Antibody Design Against a DUF3127 Domain-Containing Protein

The target is a DUF3127 domain-containing protein from Bacteroidota, and the binder is an antibody Fv.

Target sequence: METTAKLKKIFPIVTGQGKNGTWKKQELLFEIGGQYPKSLFGAIWGDKVDTTLLKEGNTLRLFFDIESREFNGRWYTDVKIWKLEPETGSTSSPLQDSPPVSDVAPDDLGYDPMDPLPF

Starting antibody, heavy and light chains: VH: QVQLVQSGAEVKKPGASVKLSCKASGFISRYNLISWVRQAPGQGLEWMGEIDLNSGGTNYAQKFQGRVTITADTSTSTAYMELSSLRSEDTAVYYCARLQIYFYADSSHPDGVYFDSWGQGTLVTVSS VL: DIQMTQSPSSLSASVGDKVTITCHASQGISDQLAWYQQKPGKAPKPLIYASDILLSGVPSRFSGGGSGADYTLTISSLQPEDFATYYCQQLYNLPYTFGQGTKVEIK

This is the structural model for those sequences.
């Protein structure tokens, strides 16, 4: 899956031990959607993703998978980012202010605790 | 950095109820489970129950079922715990704590679960 | 409910000593165990999750171990700031029960 999103917040890198060695995760808060912005909370795992593009305020093309896992009667959905690219779709037609891909569906509602308004 | 700020100390008589608050601020992920944990003087920690701040879903320890009610106001990111029919044995410091859950890419169960943020605690004294 | 039993309930030790605290669960908990440090008048502070994974900022003298139903917290060389009460907690099944605590005191 892919979408264009604005990077709002970069969270600290978290490391831990798993059965297959050390894991590393960095959580990221994005804003998606043009006219009605929504939050997208995702993560990068390990060192597979180029992090040189991670600057708050950057608009990026995100490439991600979605996975849900159950624990004690609750479902936990993760947005797993496997690729980042610079914004390549920022060039618009002369009369448009929004991205041409209007059918990009927002995933689960992420939220920013300092911003209680959802999209 | 989630911060949990609790309401102030309470003094109650046996048979009364108390309602405590716990306001979450800072970043709150989609995994916003707040637990209430109490500690009687000189005693250990006792898990009472939890609430999902987003959905309002709750779970309670059986010991407190019927006396504890945990609620949330999602617009203010605040959890509440009400304990009814108070007795002297309910004299304790009451903490709220946020549950952190880690899943790494290939696991079907969490790689780690723990309480990563704790409120400052609220003393409830029950005396006649 | 899963019962968590810590041993010892208290111990006295000197700076530089090695300390081991054990935690026994009434059933297997698949390494879903956390350790907390609590100082008087303060909320508990997480040290270790998943039985043996140190949290960021926790000194390397702390280590966790064990599996199944039996777990340990070890402090390889006690420092003055380590005199506190330590709790284990299982997070395998609801309710998320704690051990009764182990108080580590100055000898």
């Amino acid at each position: 899956m892919e979408t264009t999103a604005k990077l709002k917040k970069i969270f600290p890198i978290v490391t831990g031990q798993g059965k297959n060695g050390t894991w590393k995760k960095q959580e990221l808060l994005f804003e998606i959607g043009g006219q009605y912005p929504k939050s997208l909370f995702g993560a990068i795992w390990g060192d597979k993703v180029d992090t040189t593009l991670l600057k708050e305020g950057n608009t990026l093309r995100l490439f991600f998978d979605i996975e849900s896992r159950e624990f004690n009667g609750r479902w936990y959905t993760d947005v797993k980012i496997w690729k980042l690219e610079p914004e390549t779709g920022s060039t618009s037609s002369p009369l448009q202010d929004s991205p041409p891909v209007s059918d990009v569906a927002p995933d689960d509602l992420g939220y920013d605790p300092m911003d209680p308004l959802p999209f | 950095q989630v911060q949990l700020v609790q309401s102030g100390a309470e003094v109650k008589k046996p048979g009364a109820s108390v309602k405590l608050s716990c306001k979450a601020s800072g970043f709150i992920s989609r995994y916003n489970l707040i637990s209430w944990v109490r500690q009687a003087p000189g005693q250990g920690l006792e898990w009472m129950g939890e609430i999902d701040l987003n959905s309002g879903g709750t779970n309670y320890a059986q010991k407190f079922q019927g006396r504890v009610t945990i609620t949330a106001d999602t617009s203010t990111s605040t959890a509440y715990m009400e304990l009814s029919s108070l007795r002297s044995e309910d004299t304790a410091v009451y903490y709220c704590a946020r549950l952190q859950i880690y899943f790494y890419a290939d696991s079907s169960h969490p790689d780690g679960v723990y309480f990563d943020s704790w409120g400052q605690g609220t003393l409830v004294t029950v005396s006649s | 409910d899963i019962q968590m039993t810590q041993s010892p309930s208290s111990l006295s030790a000197s700076v530089g000593d090695k300390v081991t605290i054990t935690c026994h669960a009434s059933q297997g908990i698949s390494d879903q165990l956390a350790w907390y440090q609590q100082k008087p008048g303060k909320a508990p502070k997480p040290l270790i999750y998943a039985s043996d994974i140190l949290l960021s900022g926790v000194p390397s003298r702390f280590s966790g171990g064990g599996s199944g139903a039996d777990y340990t917290l070890t402090i390889s060389s006690l420092q003055p700031e380590d005199f506190a009460t330590y709790y284990c907690q299982q997070l395998y099944n609801l309710p998320y029960t704690f051990g009764q605590g182990t108080k580590v005191e100055i000898k």

Every structure and every verdict on binding below was computed by prediction, and none was measured at the bench. Residues are numbered sequentially along each chain.

1. The first mutant carried two heavy-chain swaps in CDR-H3, Y104F and A105P. In the starting design, which served as the first reference, the side chain of heavy-chain Y104 hydrogen-bonded to the backbone of target K19 and packed against target W23 and W45, while its backbone bonded to R69. Heavy-chain A105 made only slight contact with E67, R69 and K80. The pair was predicted to be advantageous, and both swaps were carried into the new reference. F104 gave up the bond to K19 but held its place against W23 and W45 and its backbone bond to R69, and P105 now packed on W45. The antibody also shifted on the target, and heavy-chain H109 took up a bond to the K19 backbone. A likely reason is the extra nonpolar surface facing W45, though the two swaps were not separated.

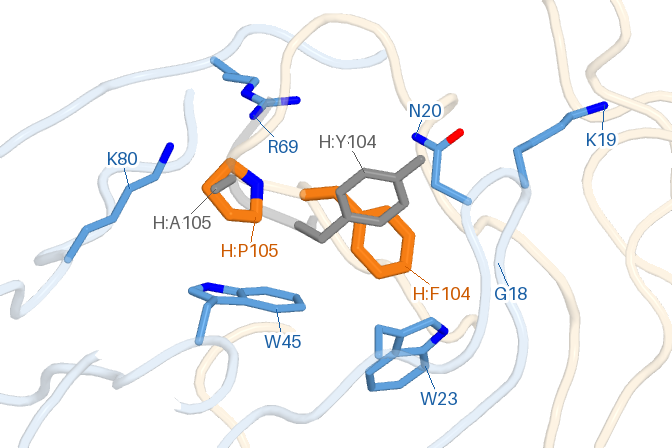
Heavy-chain Y104F and A105P near target K19, W23, W45, R69 and K80, with old side chains in gray, new ones in orange and target residues in blue. Here and below, any dashes link polar atoms that lie close in one sampled model; the text goes by what most predictions agree on, which may be fewer bonds.

2. The next mutant combined four heavy-chain swaps: R30N in CDR-H1, and Y102F, F104S and D106L in CDR-H3. R30 packed on target F41, bonded to the backbone of T77 and formed a salt bridge with D78. Y102 packed on W23, F104 lay against W23 and W45, and D106 did little more than graze N20. The set was predicted to be tolerated, with no real change, so the reference stayed as it was. N30 replaced the salt bridge with a hydrogen bond to D78, and F102 still covered W23. S104 lost both tryptophans but retained its backbone bond to R69, while L106 reached target D108 and Y111. Perhaps the new nonpolar contact at 106 offset the loss at 104, but the mixture cannot prove it.

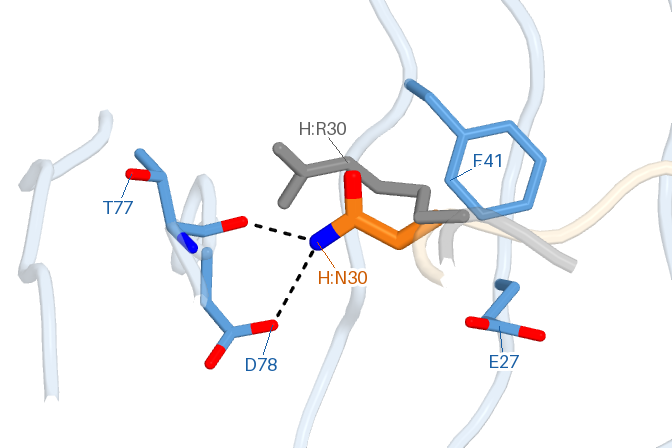
Heavy-chain R30N near target E27, F41, T77 and D78.

3. This mutant joined heavy-chain Y102L to two light-chain swaps, Y49M in the framework and D52E in CDR-L2. Heavy-chain Y102 packed on target W23, the side chain of light-chain Y49 bonded to the backbone of Q17, and light-chain D52 formed a salt bridge with K19. Together the swaps were predicted to be advantageous, and all three entered the reference. L102 still packed on W23, but M49 had no steady contact and E52 came only loosely near Q17 and K19. The pose moved again, and several other bonds and contacts disappeared. The contacts listed do not explain the gain.

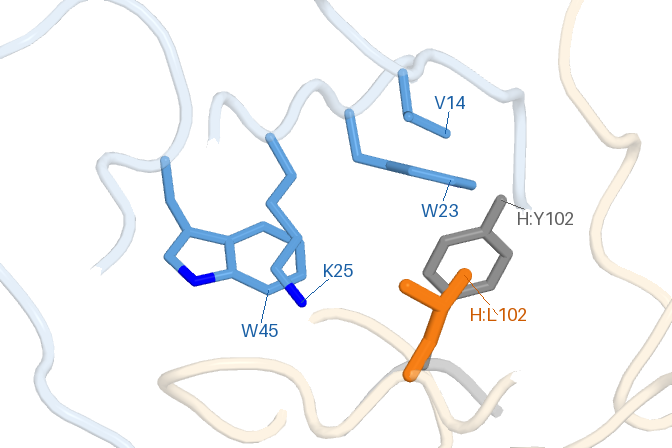
Heavy-chain Y102L near target V14, W23, K25 and W45.

4. Three heavy-chain swaps came next: R30A and Y31H in CDR-H1, and L102F in CDR-H3. In the reference, R30 packed on target D78 and paired with it in a salt bridge, Y31 packed on Y76, and L102 packed on W23. This mutant was predicted to be damaging, and the reference was left unchanged. A30 made only faint contact with F41, H31 stayed on Y76, and F102 spread over V14, W23, K25 and W45. The salt bridge to D78 is the visible loss, yet the contacts do not settle which swap, or which combination, did the harm.

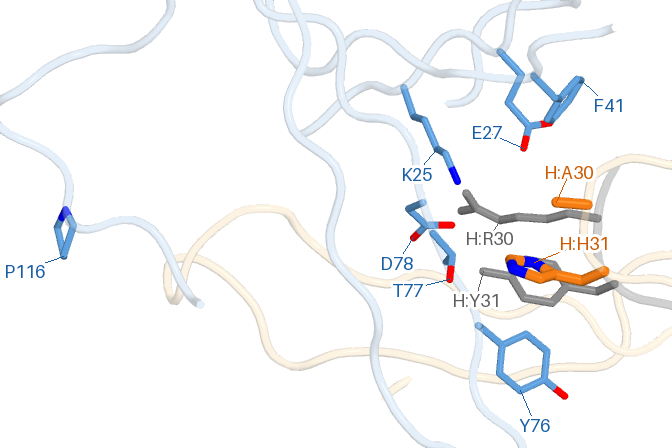
Heavy-chain R30A and Y31H near target F41, Y76, T77 and D78.

5. The fifth mutant held heavy-chain P105A and V113L, both in CDR-H3, with light-chain Y96W in CDR-L3. P105 packed on target W45 and V113 on F71, while light-chain Y96 packed on F71 and hydrogen-bonded to N72. The combination was predicted to be severely damaging, and none of it was adopted. A105 and L113 still met W45 and F71. Light-chain W96 packed on N72 but no longer bonded to it or covered F71, though light-chain Q32 moved onto F71. The clearest loss is therefore at light-chain 96, where tryptophan lacks the hydroxyl of tyrosine; the other two swaps cannot be cleared.

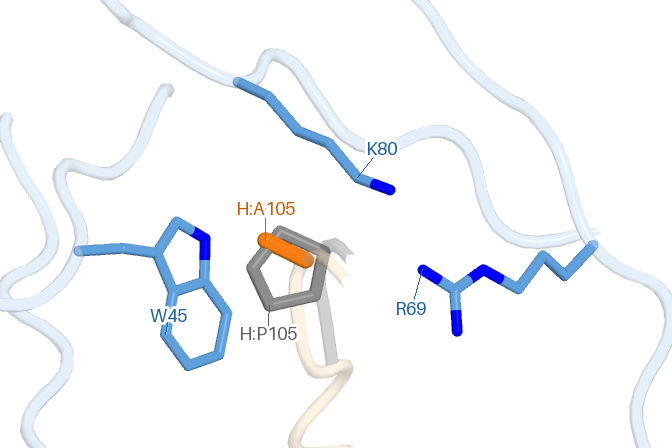
Heavy-chain P105A near target W45, R69 and K80.

6. Four swaps made up this mutant: heavy-chain N54D in CDR-H2, heavy-chain I101F and H109P in CDR-H3, and light-chain L55F in CDR-L2. N54 lay at the edge of target P113 and P116, and I101 packed on F71 and Y76. H109 packed on G18 and W23 and bonded to the backbone of G21, while light-chain L55 only skimmed T15 and G16. The result was predicted to be severely damaging, so the reference did not move. F101 preserved its contacts, whereas D54, P109 and light-chain F55 had no steady ones. Proline's side chain cannot form the hydrogen bond that histidine made, which may account for part of the loss.

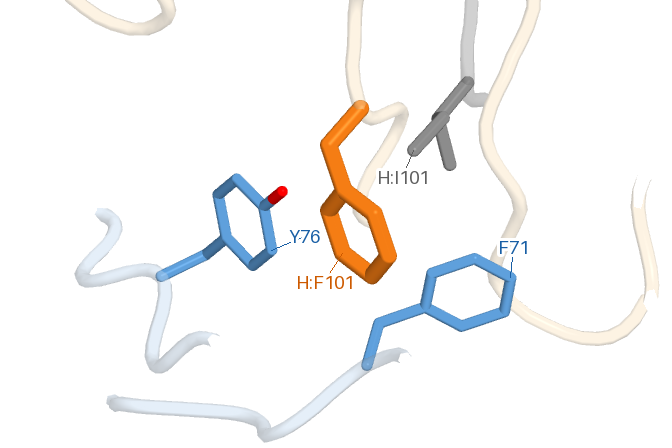
Heavy-chain I101F near target F71 and Y76.

7. The heavy chain then took F27Q in CDR-H1, N54Y in CDR-H2, and L102P and P105V in CDR-H3. F27 packed on target F11 and F41, N54 sat loosely by P113 and P116, L102 covered W23, and P105 covered W45. This mutant was predicted to be severely damaging, and the swaps were dropped. Q27 bonded to the backbone of I13 and packed there and on V14, leaving the two phenylalanines. P102 left W23 for R69, Y54 found no steady contact, and V105 remained on W45. The salt bridge from heavy-chain E50 to R74 also vanished as the pose shifted. Replacing nonpolar F27 with polar glutamine probably suited F11 and F41 poorly, but the bundle hides its share.

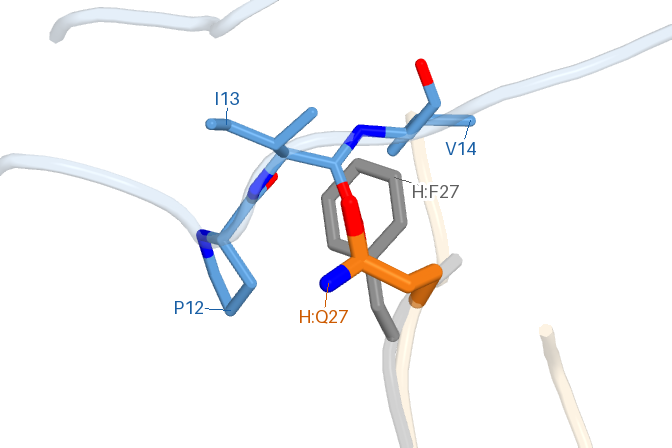
Heavy-chain F27Q near target P12, I13 and V14, with the old binder laid onto the new pose.

8. Two swaps followed, heavy-chain S108G in CDR-H3 and light-chain Y96R in CDR-L3. The backbone of S108 bonded to target N20, and light-chain Y96 packed on F71 and bonded to N72. The pair was predicted to be damaging, so the reference stood. G108 only hovered near N20. Light-chain R96 still bonded to N72 but lost F71 and came close to R74. Repulsion between those two positive charges is a plausible cause, although S108G may have contributed.

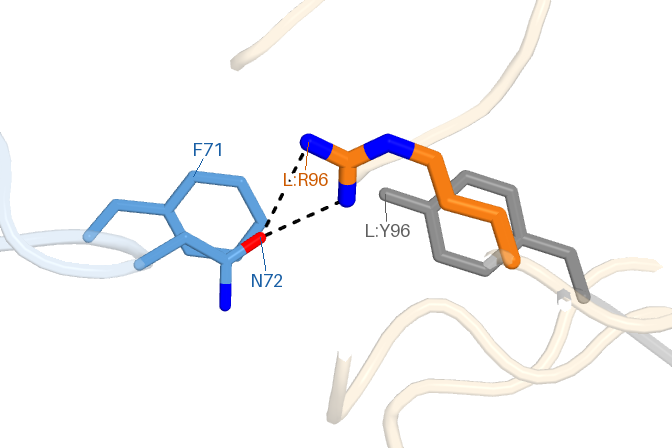
Light-chain Y96R near target F71 and N72.

9. This mutant paired heavy-chain N54L in CDR-H2 with heavy-chain D111W in CDR-H3. N54 had only marginal contact with target P113 and P116, while D111 formed a salt bridge with R69. The change was predicted to be damaging, and neither swap was retained. L54 settled on nothing, and W111 merely brushed F71. Removing the negative charge opposite R69 is the likeliest explanation the contacts offer.

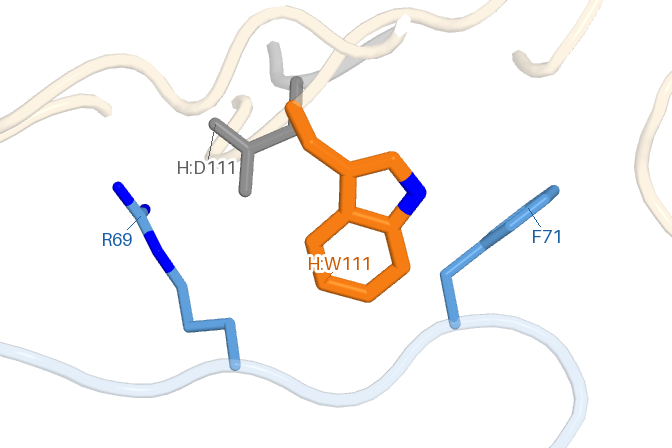
Heavy-chain D111W near target R69 and F71.

10. Heavy-chain R30A and L102F were now joined by two light-chain swaps, Q32Y in CDR-L1 and M49Y in the framework. R30 packed on and salt-bridged with target D78, and L102 packed on W23; light-chain Q32 and M49 had no steady contact. The set was predicted to be advantageous, and all four swaps became part of the reference. A30 packed on F41, F102 stayed on W23, and light-chain Y32 now packed on F71. Light-chain Y49, the starting residue restored, lay only loosely near Q17 and W23. The added aromatic contact with F71 may have helped. R30A and L102F had both appeared in the damaging fourth mutant, so neither is harmful in every setting.

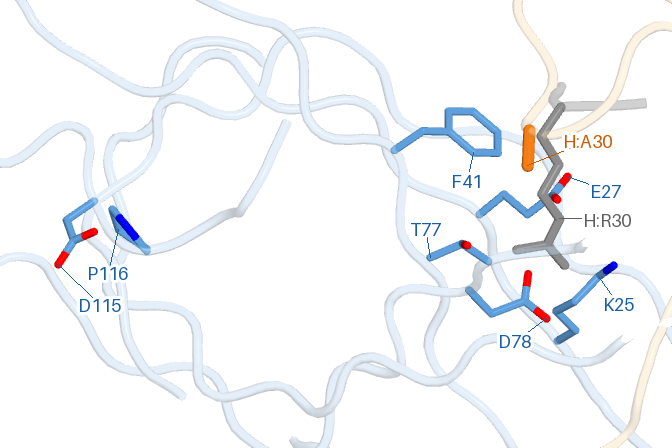
Heavy-chain R30A near target F41, T77 and D78.

11. Four heavy-chain swaps were tried on this reference: I28L and A30T in CDR-H1, and F102N and F104Y in CDR-H3. I28 and A30 both packed on target F41, F102 packed on W23, and F104 packed on W23 and W45 with a backbone bond to R69. They were predicted to be severely damaging together, and the reference held. L28 reached F11 as well as F41, and T30 bonded to E27 while still touching F41. N102 bonded to K25 but abandoned W23, and Y104 lost W45. Placing a polar side chain at 102, opposite an aromatic surface, is a reasonable suspect, though not an isolated one.

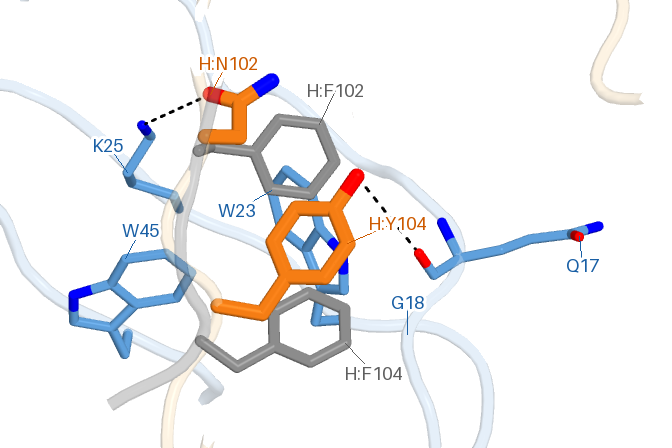
Heavy-chain F104Y and F102N near target W23, K25 and W45.

12. Heavy-chain Y31H in CDR-H1 was tested with light-chain D31Q in CDR-L1. Heavy-chain Y31 packed on target Y76 and bonded to D78, while light-chain D31 had no steady contact. The pair was predicted to be tolerated, essentially level with the reference, which was not replaced. H31 reproduced both contacts, Q31 still made none, and light-chain L94 gained N72. Histidine is also aromatic and able to hydrogen-bond, which fits the even result.

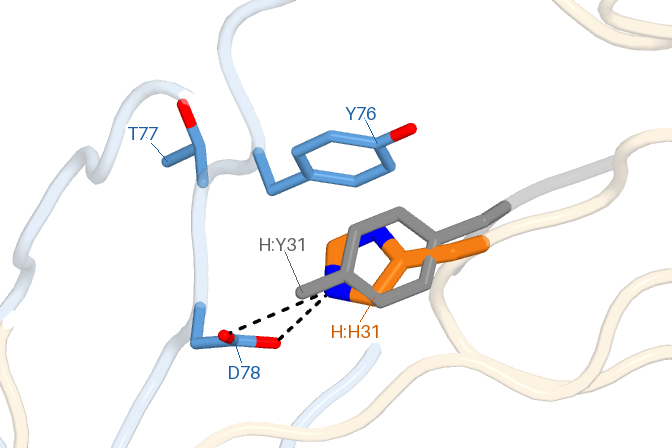
Heavy-chain Y31H near target Y76, T77 and D78.

13. The heavy chain next received A30F in CDR-H1, G57L and N59T in CDR-H2, and P110M in CDR-H3. A30 packed on target F41, the backbone of G57 bonded to R74, N59 was only peripheral to R74, and P110 packed on F71. The mutant was predicted to be severely damaging, and nothing was carried forward. F30, L57 and T59 repeated the earlier contacts, but M110 had none, and heavy-chain I101 also left F71. Lost nonpolar cover over F71 may be the reason, with the swaps still entangled.

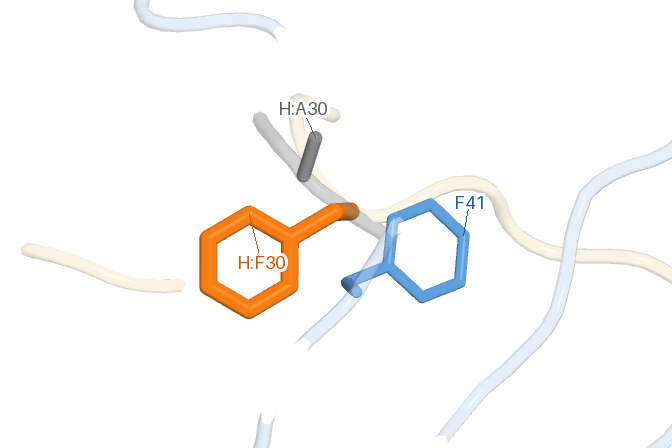
Heavy-chain A30F near target F41.

14. Heavy-chain Y31H returned, this time with light-chain E52D in CDR-L2. Heavy-chain Y31 packed on target Y76 and bonded to D78; light-chain E52 had no steady contact. The pair was predicted to be tolerated, with no clear gain or loss, and the reference remained. H31 again matched tyrosine's contacts, and light-chain D52 formed a salt bridge with K19. That added charge pairing brought no visible advantage, and the contacts do not say why.

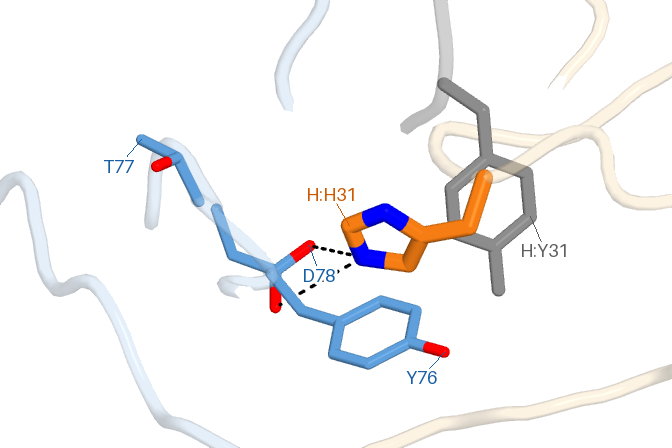
Heavy-chain Y31H near target Y76, T77 and D78, in the mutant that also carried light-chain E52D.

15. Another heavy-chain set comprised I28F and S29F in CDR-H1, and F103K and P105L in CDR-H3. I28 packed on target F41, S29 was marginal to it, and F103 packed on R69 and Y76. P105 packed on W45, and its backbone bonded to K80. The set was predicted to be severely damaging, and the reference was kept. The model could not place this antibody dependably, so no new contacts can be read. Putting positively charged lysine near R69 is one possible source of trouble.

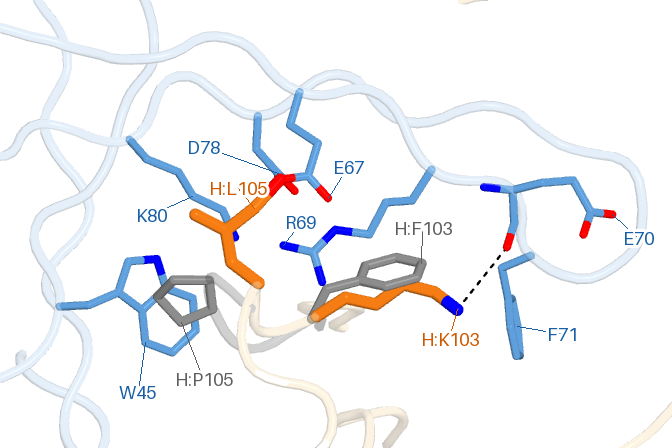
Heavy-chain F103K and P105L near target W45, R69, F71 and K80.

The tenth mutant was therefore the overall best, and it was predicted to be far better than the starting design.

Final antibody, heavy and light chains: VH: QVQLVQSGAEVKKPGASVKLSCKASGFISAYNLISWVRQAPGQGLEWMGEIDLNSGGTNYAQKFQGRVTITADTSTSTAYMELSSLRSEDTAVYYCARLQIFFFPDSSHPDGVYFDSWGQGTLVTVSS VL: DIQMTQSPSSLSASVGDKVTITCHASQGISDYLAWYQQKPGKAPKPLIYASEILLSGVPSRFSGGGSGADYTLTISSLQPEDFATYYCQQLYNLPYTFGQGTKVEIK

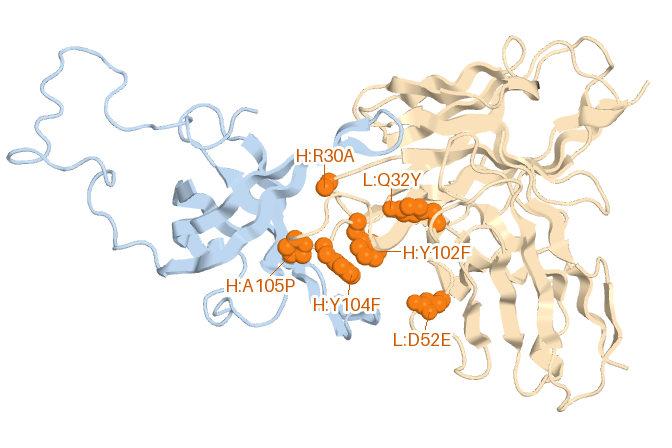
The whole final complex, with the target in pale blue, the binder in pale orange and the side chains that differ from the start as orange spheres.

What the predictions favor for this target is a largely nonpolar, aromatic heavy-chain CDR-H3, framed by a few well-placed charges. Heavy-chain 102 faces W23 and accepted tyrosine, leucine or phenylalanine; asparagine and proline appeared only in severely damaging sets. At 104, phenylalanine covers W23 and W45, although one tolerated mutant had serine there. Proline at 105 belongs to the best design, and alanine, valine and leucine all came in damaging company. Heavy-chain P110 and V113, with light-chain Y32, cover F71.

In CDR-H1, nonpolar residues at 27 and 28 suit F11 and F41. Position 31 can be tyrosine or histidine, and position 30 does not strictly need arginine's charge. Negative charge is favored opposite the target's arginines: heavy-chain E50 and D52 pair with R74, though neither was varied, and D111 was best left in place near R69. Light-chain 96 favors tyrosine, which bonds to N72, over tryptophan or arginine.

The things to avoid, as far as bundled swaps can show, are polar side chains against W23, added positive charge near R69 or R74, and the loss of nonpolar cover over F71.